Designing a minibinder against a Dietzia flavodoxin domain

The target is a flavodoxin domain-containing protein from Dietzia, and the sequence may be just one domain of it. The site spans a helical face, neighboring strands and nearby loops.

Target sequence: MNALVVYESAWGNPRLVAEAISDGLSPHLTAEVVAAHEAPPLAELTVDLLVVGAPTHAFGLPRDGTREDAHARGGELIPSGVREWLDAAGPASLAVATFDTHVRHPDLPGHAGKKAAKKLRKLGCHP

Starting binder, 64 residues: QFFHPFLIISLDLVRRNPDGKVIPYRIRLYVPDDDDGGDDFRRVLSYIKSTLHRFVDDANDAAQ

This is the structural model for those sequences.
């Protein structure tokens, strides 16, 4: 059995979470970790489990404007991420799991992981 | 420090029980903003690792 963990990260926290997930899976699943902008197209994947994770930006998955804001604050510039990777994907039938990170703030709604799961369900995957 | 209160990590998983039913469950982890040297974050990462290790062990046992 094998797994792929696809992540997006500007400050390293989602990457570290993705690596911990891969390490937890690895004794029994062969797991690999890849950034979304380097990941193979979703329709080409044959893994037994796909894990997708991203930081939560305003109301969900990162987008160009919120990525530019993160870069301006010292984060890594991410040219494309999980939103774009999923939006370019064709239909697929994979078992999937999602994760997100976000800073708790009284006014910060949204969950990038839930948004990714919704997109994956629309593509035919099974959260 | 950009984010003062907490870092929240949410992980959405599914588990297949022995009769083939798929049971969703969610793990939510919090890292306090007073985390000295990142020790709480490292503990959270270790918890994720050990929890997923057990999760895969249980799934493999159920598949037999």
């Amino acid at each position: 059995m094998n797994a792929l963990v696809v992540y997006e990260s500007a400050w390293g926290n989602p990457r570290l979470v993705a690596e911990a997930i891969s390490d937890g899976l690895s004794p029994h699943l062969t797991a690999e970790v890849v950034a979304a902008h380097e990941a193979p197209p979703l329709a080409e994947l044959t893994v037994d489990l796909l894990v997708v994770g991203a930081p939560t930006h305003a109301f969900g998955l990162p987008r160009d404007g919120t990525r530019e804001d993160a870069h301006a604050r010292g984060g890594e510039l991410i040219p494309s991420g999980v939103r774009e990777w999923l939006d370019a994907a064709g239909p697929a039938s994979l078992a999937v799991a999602t994760f997100d990170t976000h800073v708790r703030h009284p006014d910060l709604p949204g969950h990038a992981g839930k948004k990714a799961a919704k997109k994956l369900r629309k593509l035919g995957c099974h959260p | 420090q950009f984010f003062h209160p907490f870092l929240i990590i949410s992980l959405d998983l599914v588990r297949r029980n022995p009769d083939g039913k798929v049971i969703p469950y969610r793990i939510r982890l919090y890292v306090p903003d007073d985390d000295d040297g990142g020790d709480d974050f490292r503990r959270v990462l270790s918890y994720i690792k050990s929890t997923l290790h057990r999760f895969v062990d249980d799934a493999n046992d159920a598949a037999q």

All structures and outcomes here come from computer modelling, not from measurement. Each round mutates the working design, the best so far, and is compared with it. Mutations are always in the binder.

Round 1. The starting binder has no dependable placement on the target, so its contacts are unknown. What do S10T and L11I, both in its first strand, do? Prediction: affinity increases greatly, and this becomes the working design. Thr10 forms a backbone hydrogen bond with target Asp100, while Ile11 rests against target Ile21 and Phe99. Both new side chains are beta-branched, which favors strand geometry and may help the binder pair with the target's strand. Their separate contributions are unknown.

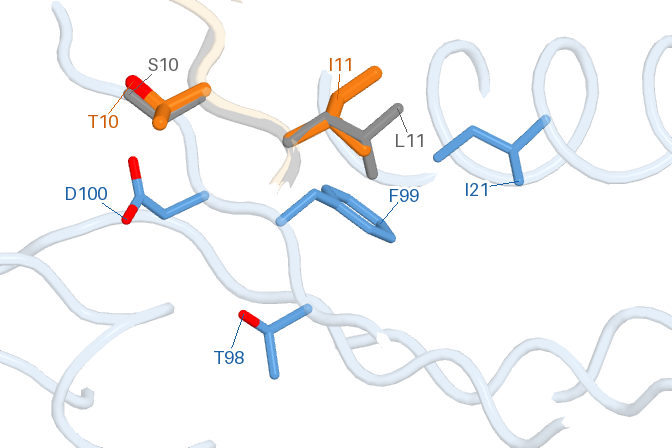
S10T and L11I near target Ile21, Thr98, Phe99 and Asp100, with old side chains gray, new ones orange and target residues blue. Each close-up shows one of several predicted models, with close polar atoms joined by dashes; a bond that most other predictions lack is treated as absent in the text.

Round 2. Binder Arg26, in the second strand, lies near the similarly charged target Lys114, and Phe41, in the helix, contacts target Asn13 and Leu16. How do R26W and F41V fare? Prediction: the variant ranks far lower and is dropped. The model can no longer place it reliably. Valine may be too short to replace the phenyl ring, or bulky tryptophan may disturb the binder's strands.

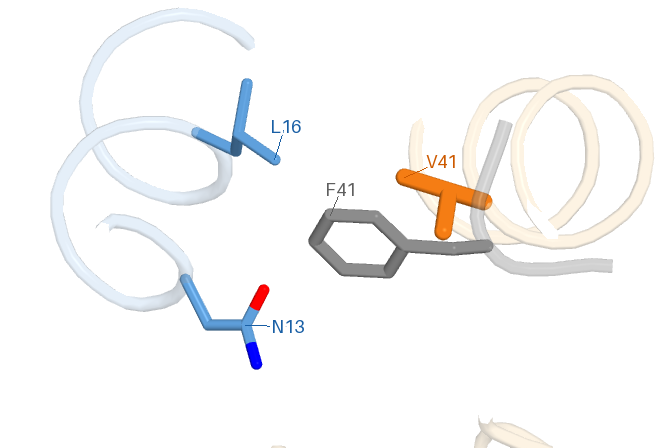
F41V beside target Asn13 and Leu16.

Round 3. In the binder's strands, Leu7 lies against target Asn13 and Thr101, and Arg28 grazes target His111. What follows from L7S and R28Y? Prediction: a weaker binder is expected, so neither stays. Ser7 meets target Arg104 and bonds to the His102 backbone, while Tyr28 finds no lasting partner. Binder Phe6 shifts toward Asn13, Thr101 and His102, losing its backbone bond to Arg104. Removing leucine's hydrophobic bulk may rearrange this end of the strand.

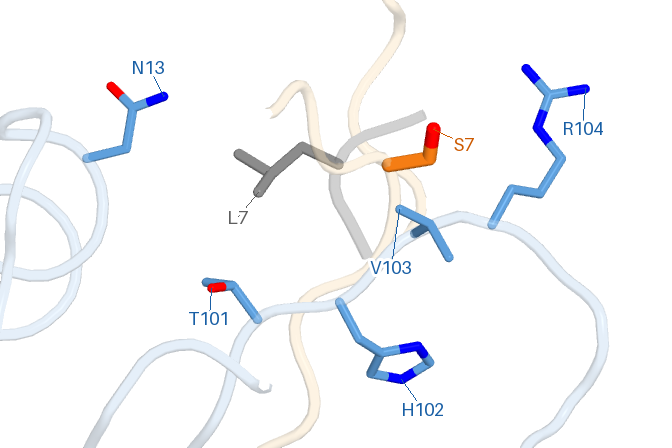
L7S among target Asn13, Thr101, His102, Val103 and Arg104.

Round 4. On the binder's helix, His53 hydrogen-bonds to the backbones of target Gly24 and Ser26, and Val56 touches target Leu25, His28 and Leu29. What about H53L with V56T? Prediction: affinity decreases, and the working design stands. Leu53 keeps the Gly24 bond and meets Pro27, but its side chain cannot hydrogen-bond. Thr56 retains only His28, perhaps because its hydroxyl suits the leucines poorly.

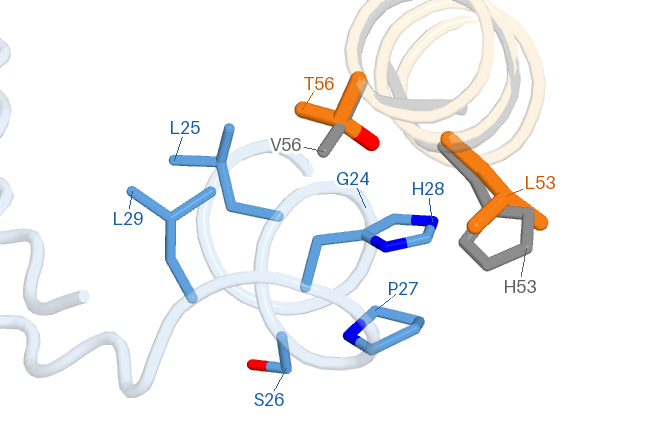
H53L and V56T along target Gly24 to Leu29.

Round 5. Binder Ile9 contacts target Val17, and Ile11 contacts target Ile21 and Phe99. How does the strand respond to I9F and I11S? Prediction: the variant ranks much lower, has no trustworthy docked position and is discarded. Phenylalanine may crowd Val17, while small, polar serine probably leaves a hydrophobic patch uncovered. Either could be responsible.

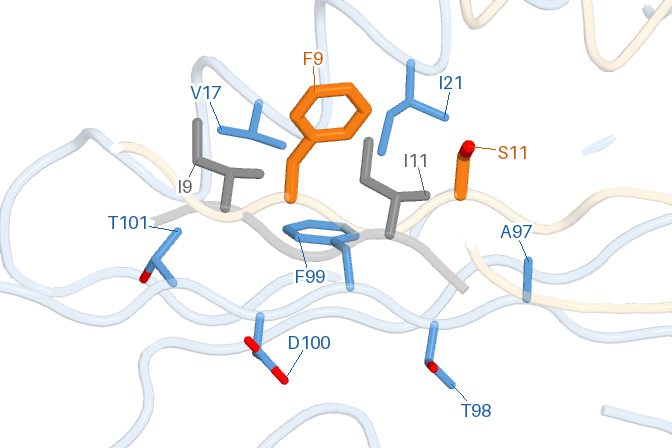
I9F and I11S overlaid on the working design's pose, near target Val17, Ile21 and Phe99.

Round 6. Binder Pro5, in a loop, touches target His105, Asp12 makes a backbone bond with target Thr98, and His53 sits against target Gly24. Where do P5F, D12P and H53V lead? Prediction: the design ranks lower and is set aside. It docks differently, with none of the new residues in sustained contact. Proline lacks a backbone amide hydrogen, so it plausibly disrupts the strand pairing.

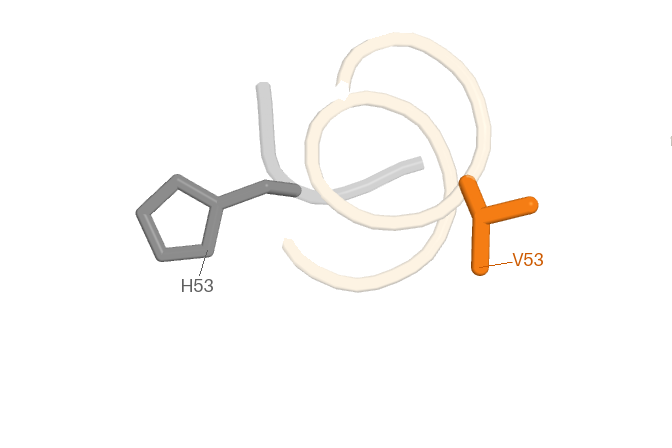
H53V, with the earlier binder overlaid on the new pose and no target residue near enough to draw.

Round 7. Binder Leu13 brushes target Ala97, Val56 meets target Leu25, His28 and Leu29, and Asp57 hydrogen-bonds to His28. What is the effect of L13M, V56A and D57R? Prediction: affinity increases, and all three enter the working design. Met13 settles against Ala97, Ala56 keeps Leu25 and His28, and Arg57 leans on His28 without the hydrogen bond. Methionine's flexible reach may improve the fit, though its effect is not isolated.

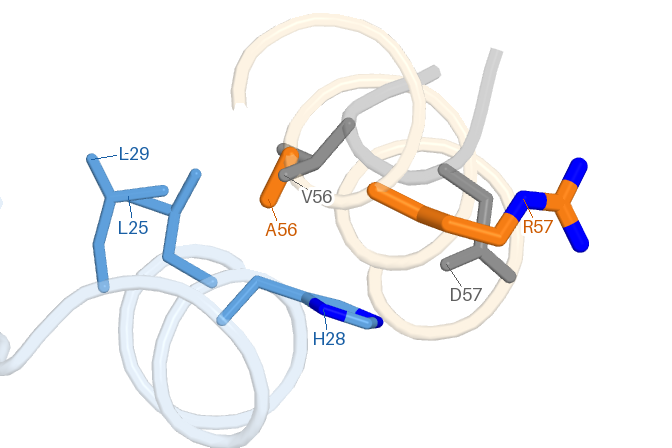
V56A and D57R facing target Leu25, His28 and Leu29.

Round 8. Binder Ile8 bonds to the backbone of target His102 and touches Pro106, Ile11 covers target Ile21 and Phe99, and second-strand Ile23 has no regular partner. What do I8P, I11L and I23V bring? Prediction: a much weaker binder is expected, and it is not kept. Pro8 loses the backbone bond, Leu11 loses Ile21, and Val23 stays out of contact. Proline probably interrupts the pairing, and restoring the original leucine may undo part of the gain from round 1.

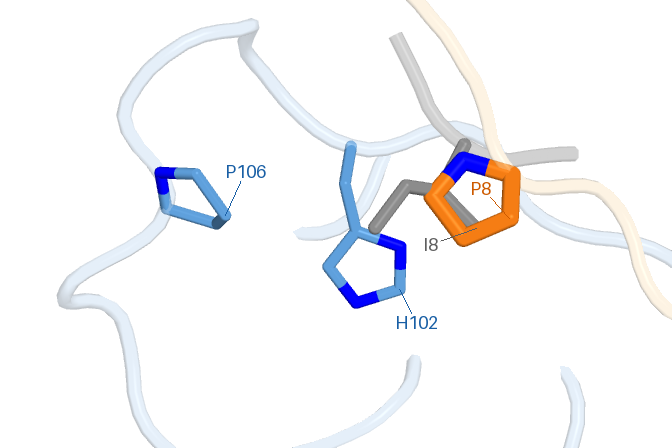
I8P near target His102 and Pro106.

Round 9. Binder Phe6 makes a backbone bond with target Arg104. On the helix, Lys49 contacts target Asp23 and Gly24, and Leu52 contacts target Ile21, Gly24 and Leu25. How do F6L, K49H and L52K compare? Prediction: affinity decreases sharply, so the working design is unchanged. No convincing complex forms in the model. Burying lysine's charge against Ile21 and Leu25 is a likely cause, though the other mutations may contribute.

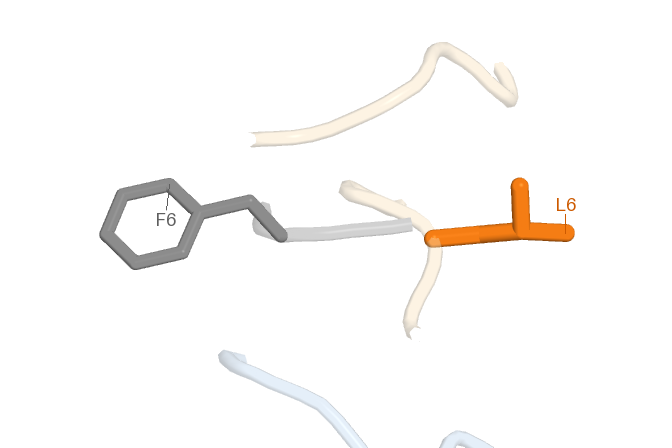
F6L overlaid on the working design's pose, with no target residue near enough to draw.

Round 10. In the binder's loops, Phe3 has no consistent contact and Asp33 forms a salt bridge with target Arg104, while Leu7 in the strand touches target Thr101 and Asn13. What happens with F3Q, L7V and D33Q? Prediction: the ranking is essentially unchanged, and the working design stays. Both glutamines skim target Val103, and Val7 lightly touches its surroundings. Binder Ile8 gains contact with target His102, and Phe41 with Val17. The salt bridge seems dispensable, or these gains offset its loss.

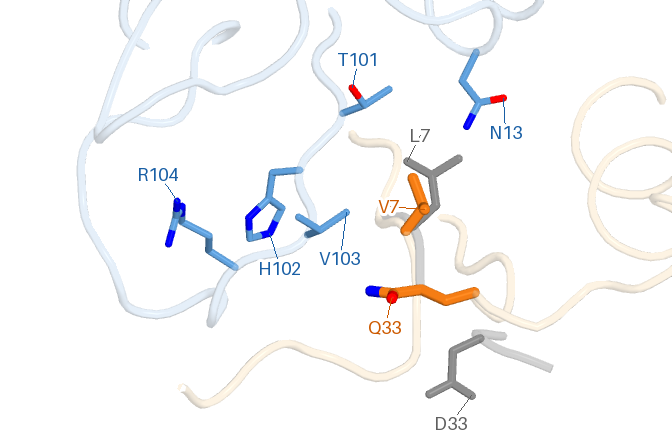
L7V and D33Q around target Asn13, Thr101, Val103 and Arg104.

Round 11. Binder Pro18, in a loop, and Val44, in the helix, make no lasting target contact, while Phe55 grazes target Leu25 and Leu49. What comes of P18K, V44A and F55Y? Prediction: the variant ranks higher and becomes the working design. Lys18 and Ala44 remain out of contact, Tyr55 grazes the same leucines, and binder Lys49 loses target Gly24. The contacts do not explain the gain, although alanine's preference for helices might steady the binder.

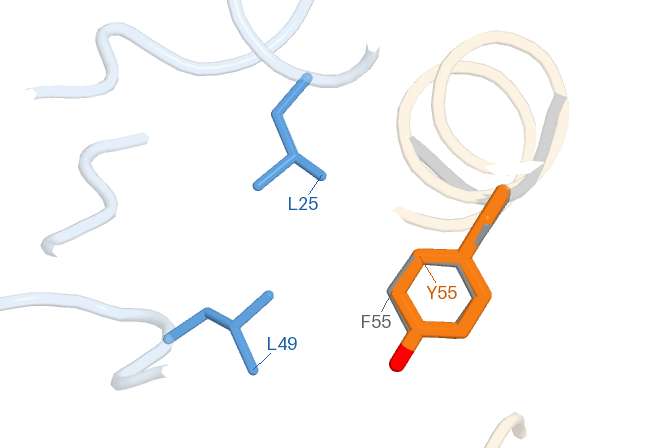
F55Y beside target Leu25 and Leu49.

Round 12. Binder Thr10 pairs with target Asp100, Leu45 covers target Leu16, Val17 and Ala20, and Leu52 covers target Ile21, Gly24 and Leu25. What do T10D, L45Q and L52N do? Prediction: affinity decreases greatly, and the variant, which has no reliable placement, is dropped. Polar amides probably suit this hydrophobic face poorly, and aspartate both disfavors strands and may repel Asp100.

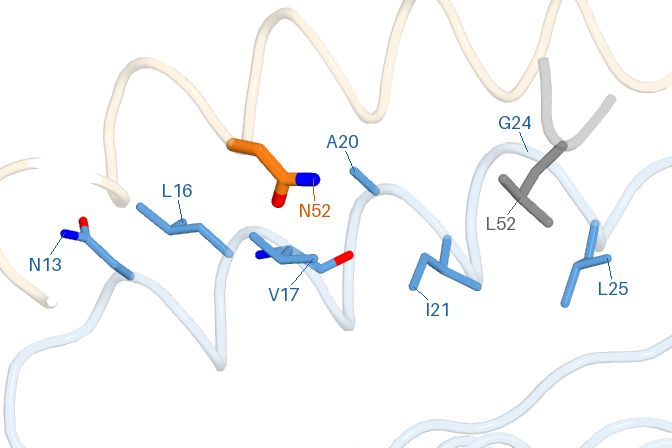
L52N overlaid on the working design's pose, near target Ile21, Gly24 and Leu25.

Round 13. Binder Ile9 touches target Val17, Arg26 sits near target Lys114, and Tyr55 brushes target Leu25 and Leu49. How do I9T, R26E and Y55V turn out? Prediction: a far weaker binder is expected, so none carries forward. Thr9 keeps Val17 and adds Thr101, while Glu26 and Val55 hold no target contact. Removing the like-charge pairing does not rescue the variant. Lost hydrophobic bulk at 9 or 55 may matter, but the contacts hardly explain so large a drop.

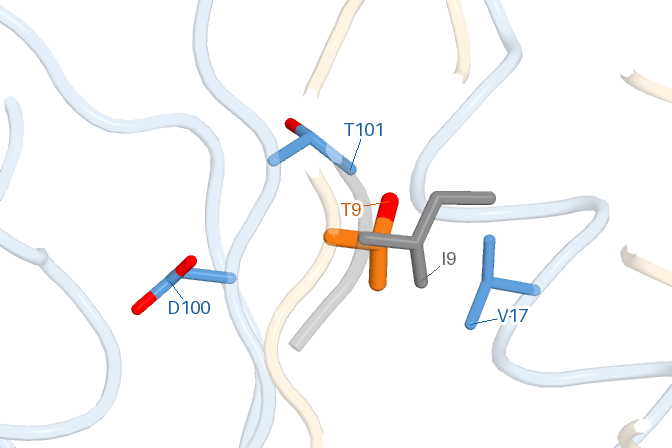
I9T near target Val17, Asp100 and Thr101.

Round 14. Binder Ala56 contacts target Leu25 and His28, and Arg57 also lies against His28. What changes with A56M and R57Q? Prediction: affinity holds about level, and the working design is retained. Met56 additionally reaches target Leu29, and Gln57 keeps His28, but binder Leu52 loses Leu25. The longer side chain may simply trade one contact for another.

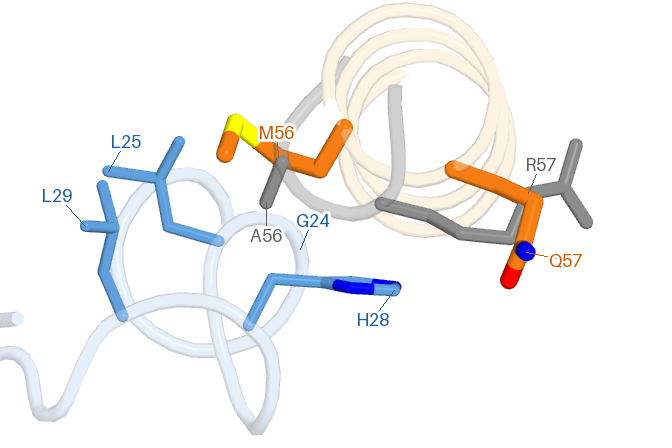
A56M and R57Q next to target Gly24, Leu25, His28 and Leu29.

Round 15. Binder Pro5 skims target Val103, Arg28 has no persistent partner, and Ala63, at the helix's end, grazes target Met1. What results from P5L, R28F and A63W? Prediction: the design ranks lower and is left behind. Trp63 rests on Met1, Leu5 only brushes Val103 and Arg104, and Phe28 finds no partner. These peripheral hydrophobic groups may bury too little to help, but the reason for the decline is unclear.

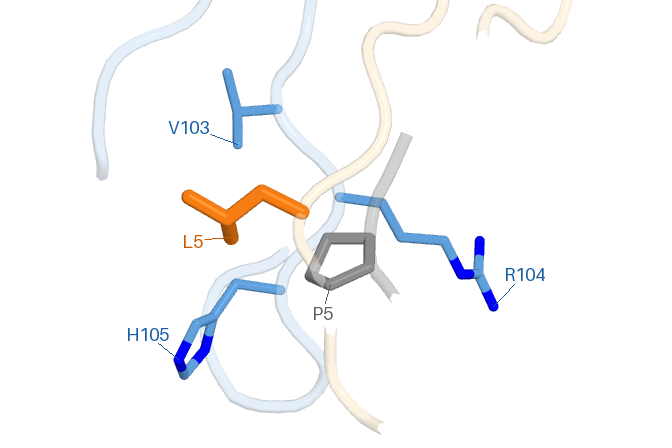
P5L near target Val103, Arg104 and His105.

Round 16. Binder Asp12 pairs with target Thr98, Phe41 touches target Asn13 and Leu16, and Ile48, in the helix, touches target Ala20 and Ile21. How do D12Y, F41Q and I48M fare? Prediction: affinity decreases, and the working design stands. Tyr12 keeps the backbone bond, hydrogen-bonds to target Asp100 and reaches Phe99, Gly113 and Lys114. However, Gln41 only grazes Leu16, Met48 trades Ala20 for Val17, and binder Leu45 loses Leu16 and Val17. Looser helix packing may outweigh the tyrosine's new contacts.

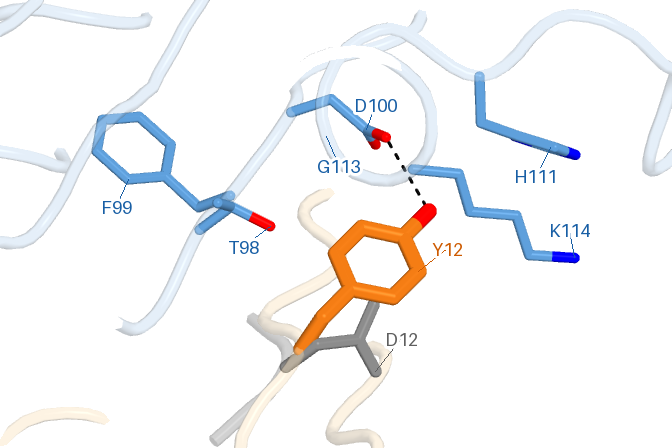
D12Y among target Thr98, Phe99, Asp100 and Lys114.

The best design is the one from round 11, carrying S10T, L11I, L13M, P18K, V44A, F55Y, V56A and D57R. It ranks far above the start, and its interface is modelled with confidence.

Final sequence: QFFHPFLIITIDMVRRNKDGKVIPYRIRLYVPDDDDGGDDFRRALSYIKSTLHRYARDANDAAQ

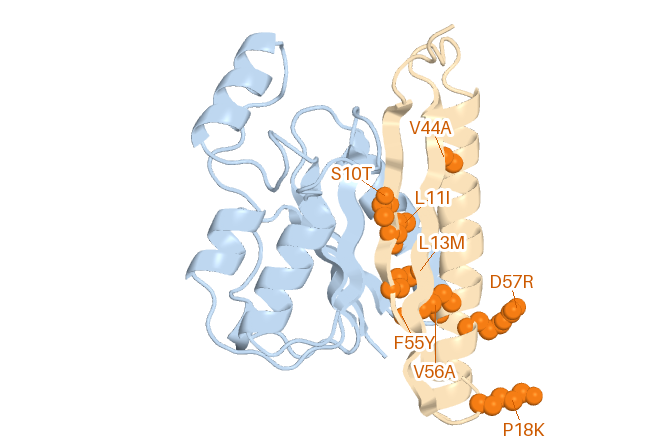
The final complex, with the target pale blue, the binder pale orange and side chains that differ from the start as orange spheres.

The predictions favor a binder that pairs a strand with the target's strand and lays a helix alongside the target's helix. Binder positions 8, 10 and 12 supply backbone bonds to target His102, Asp100 and Thr98. Beta-branched residues appear to suit positions 8 to 11, with hydrophobic Ile9 and Ile11 covering target Val17, Ile21 and Phe99. Met13 adds contact with target Ala97.

On the binder's helix, the predictions favor large nonpolar side chains, Phe41, Leu45, Ile48 and Leu52, against the target face from Leu16 to Leu25. His53 fits beside target Gly24. Near target His28, position 56 accepts small or long nonpolar residues, and 57 accepts arginine or glutamine.

The modelled results argue against proline in the pairing strand, polar or charged groups on the hydrophobic face, and giving up central packing for contacts at the rim. Because mutations always come in groups, each single-position preference remains an inference.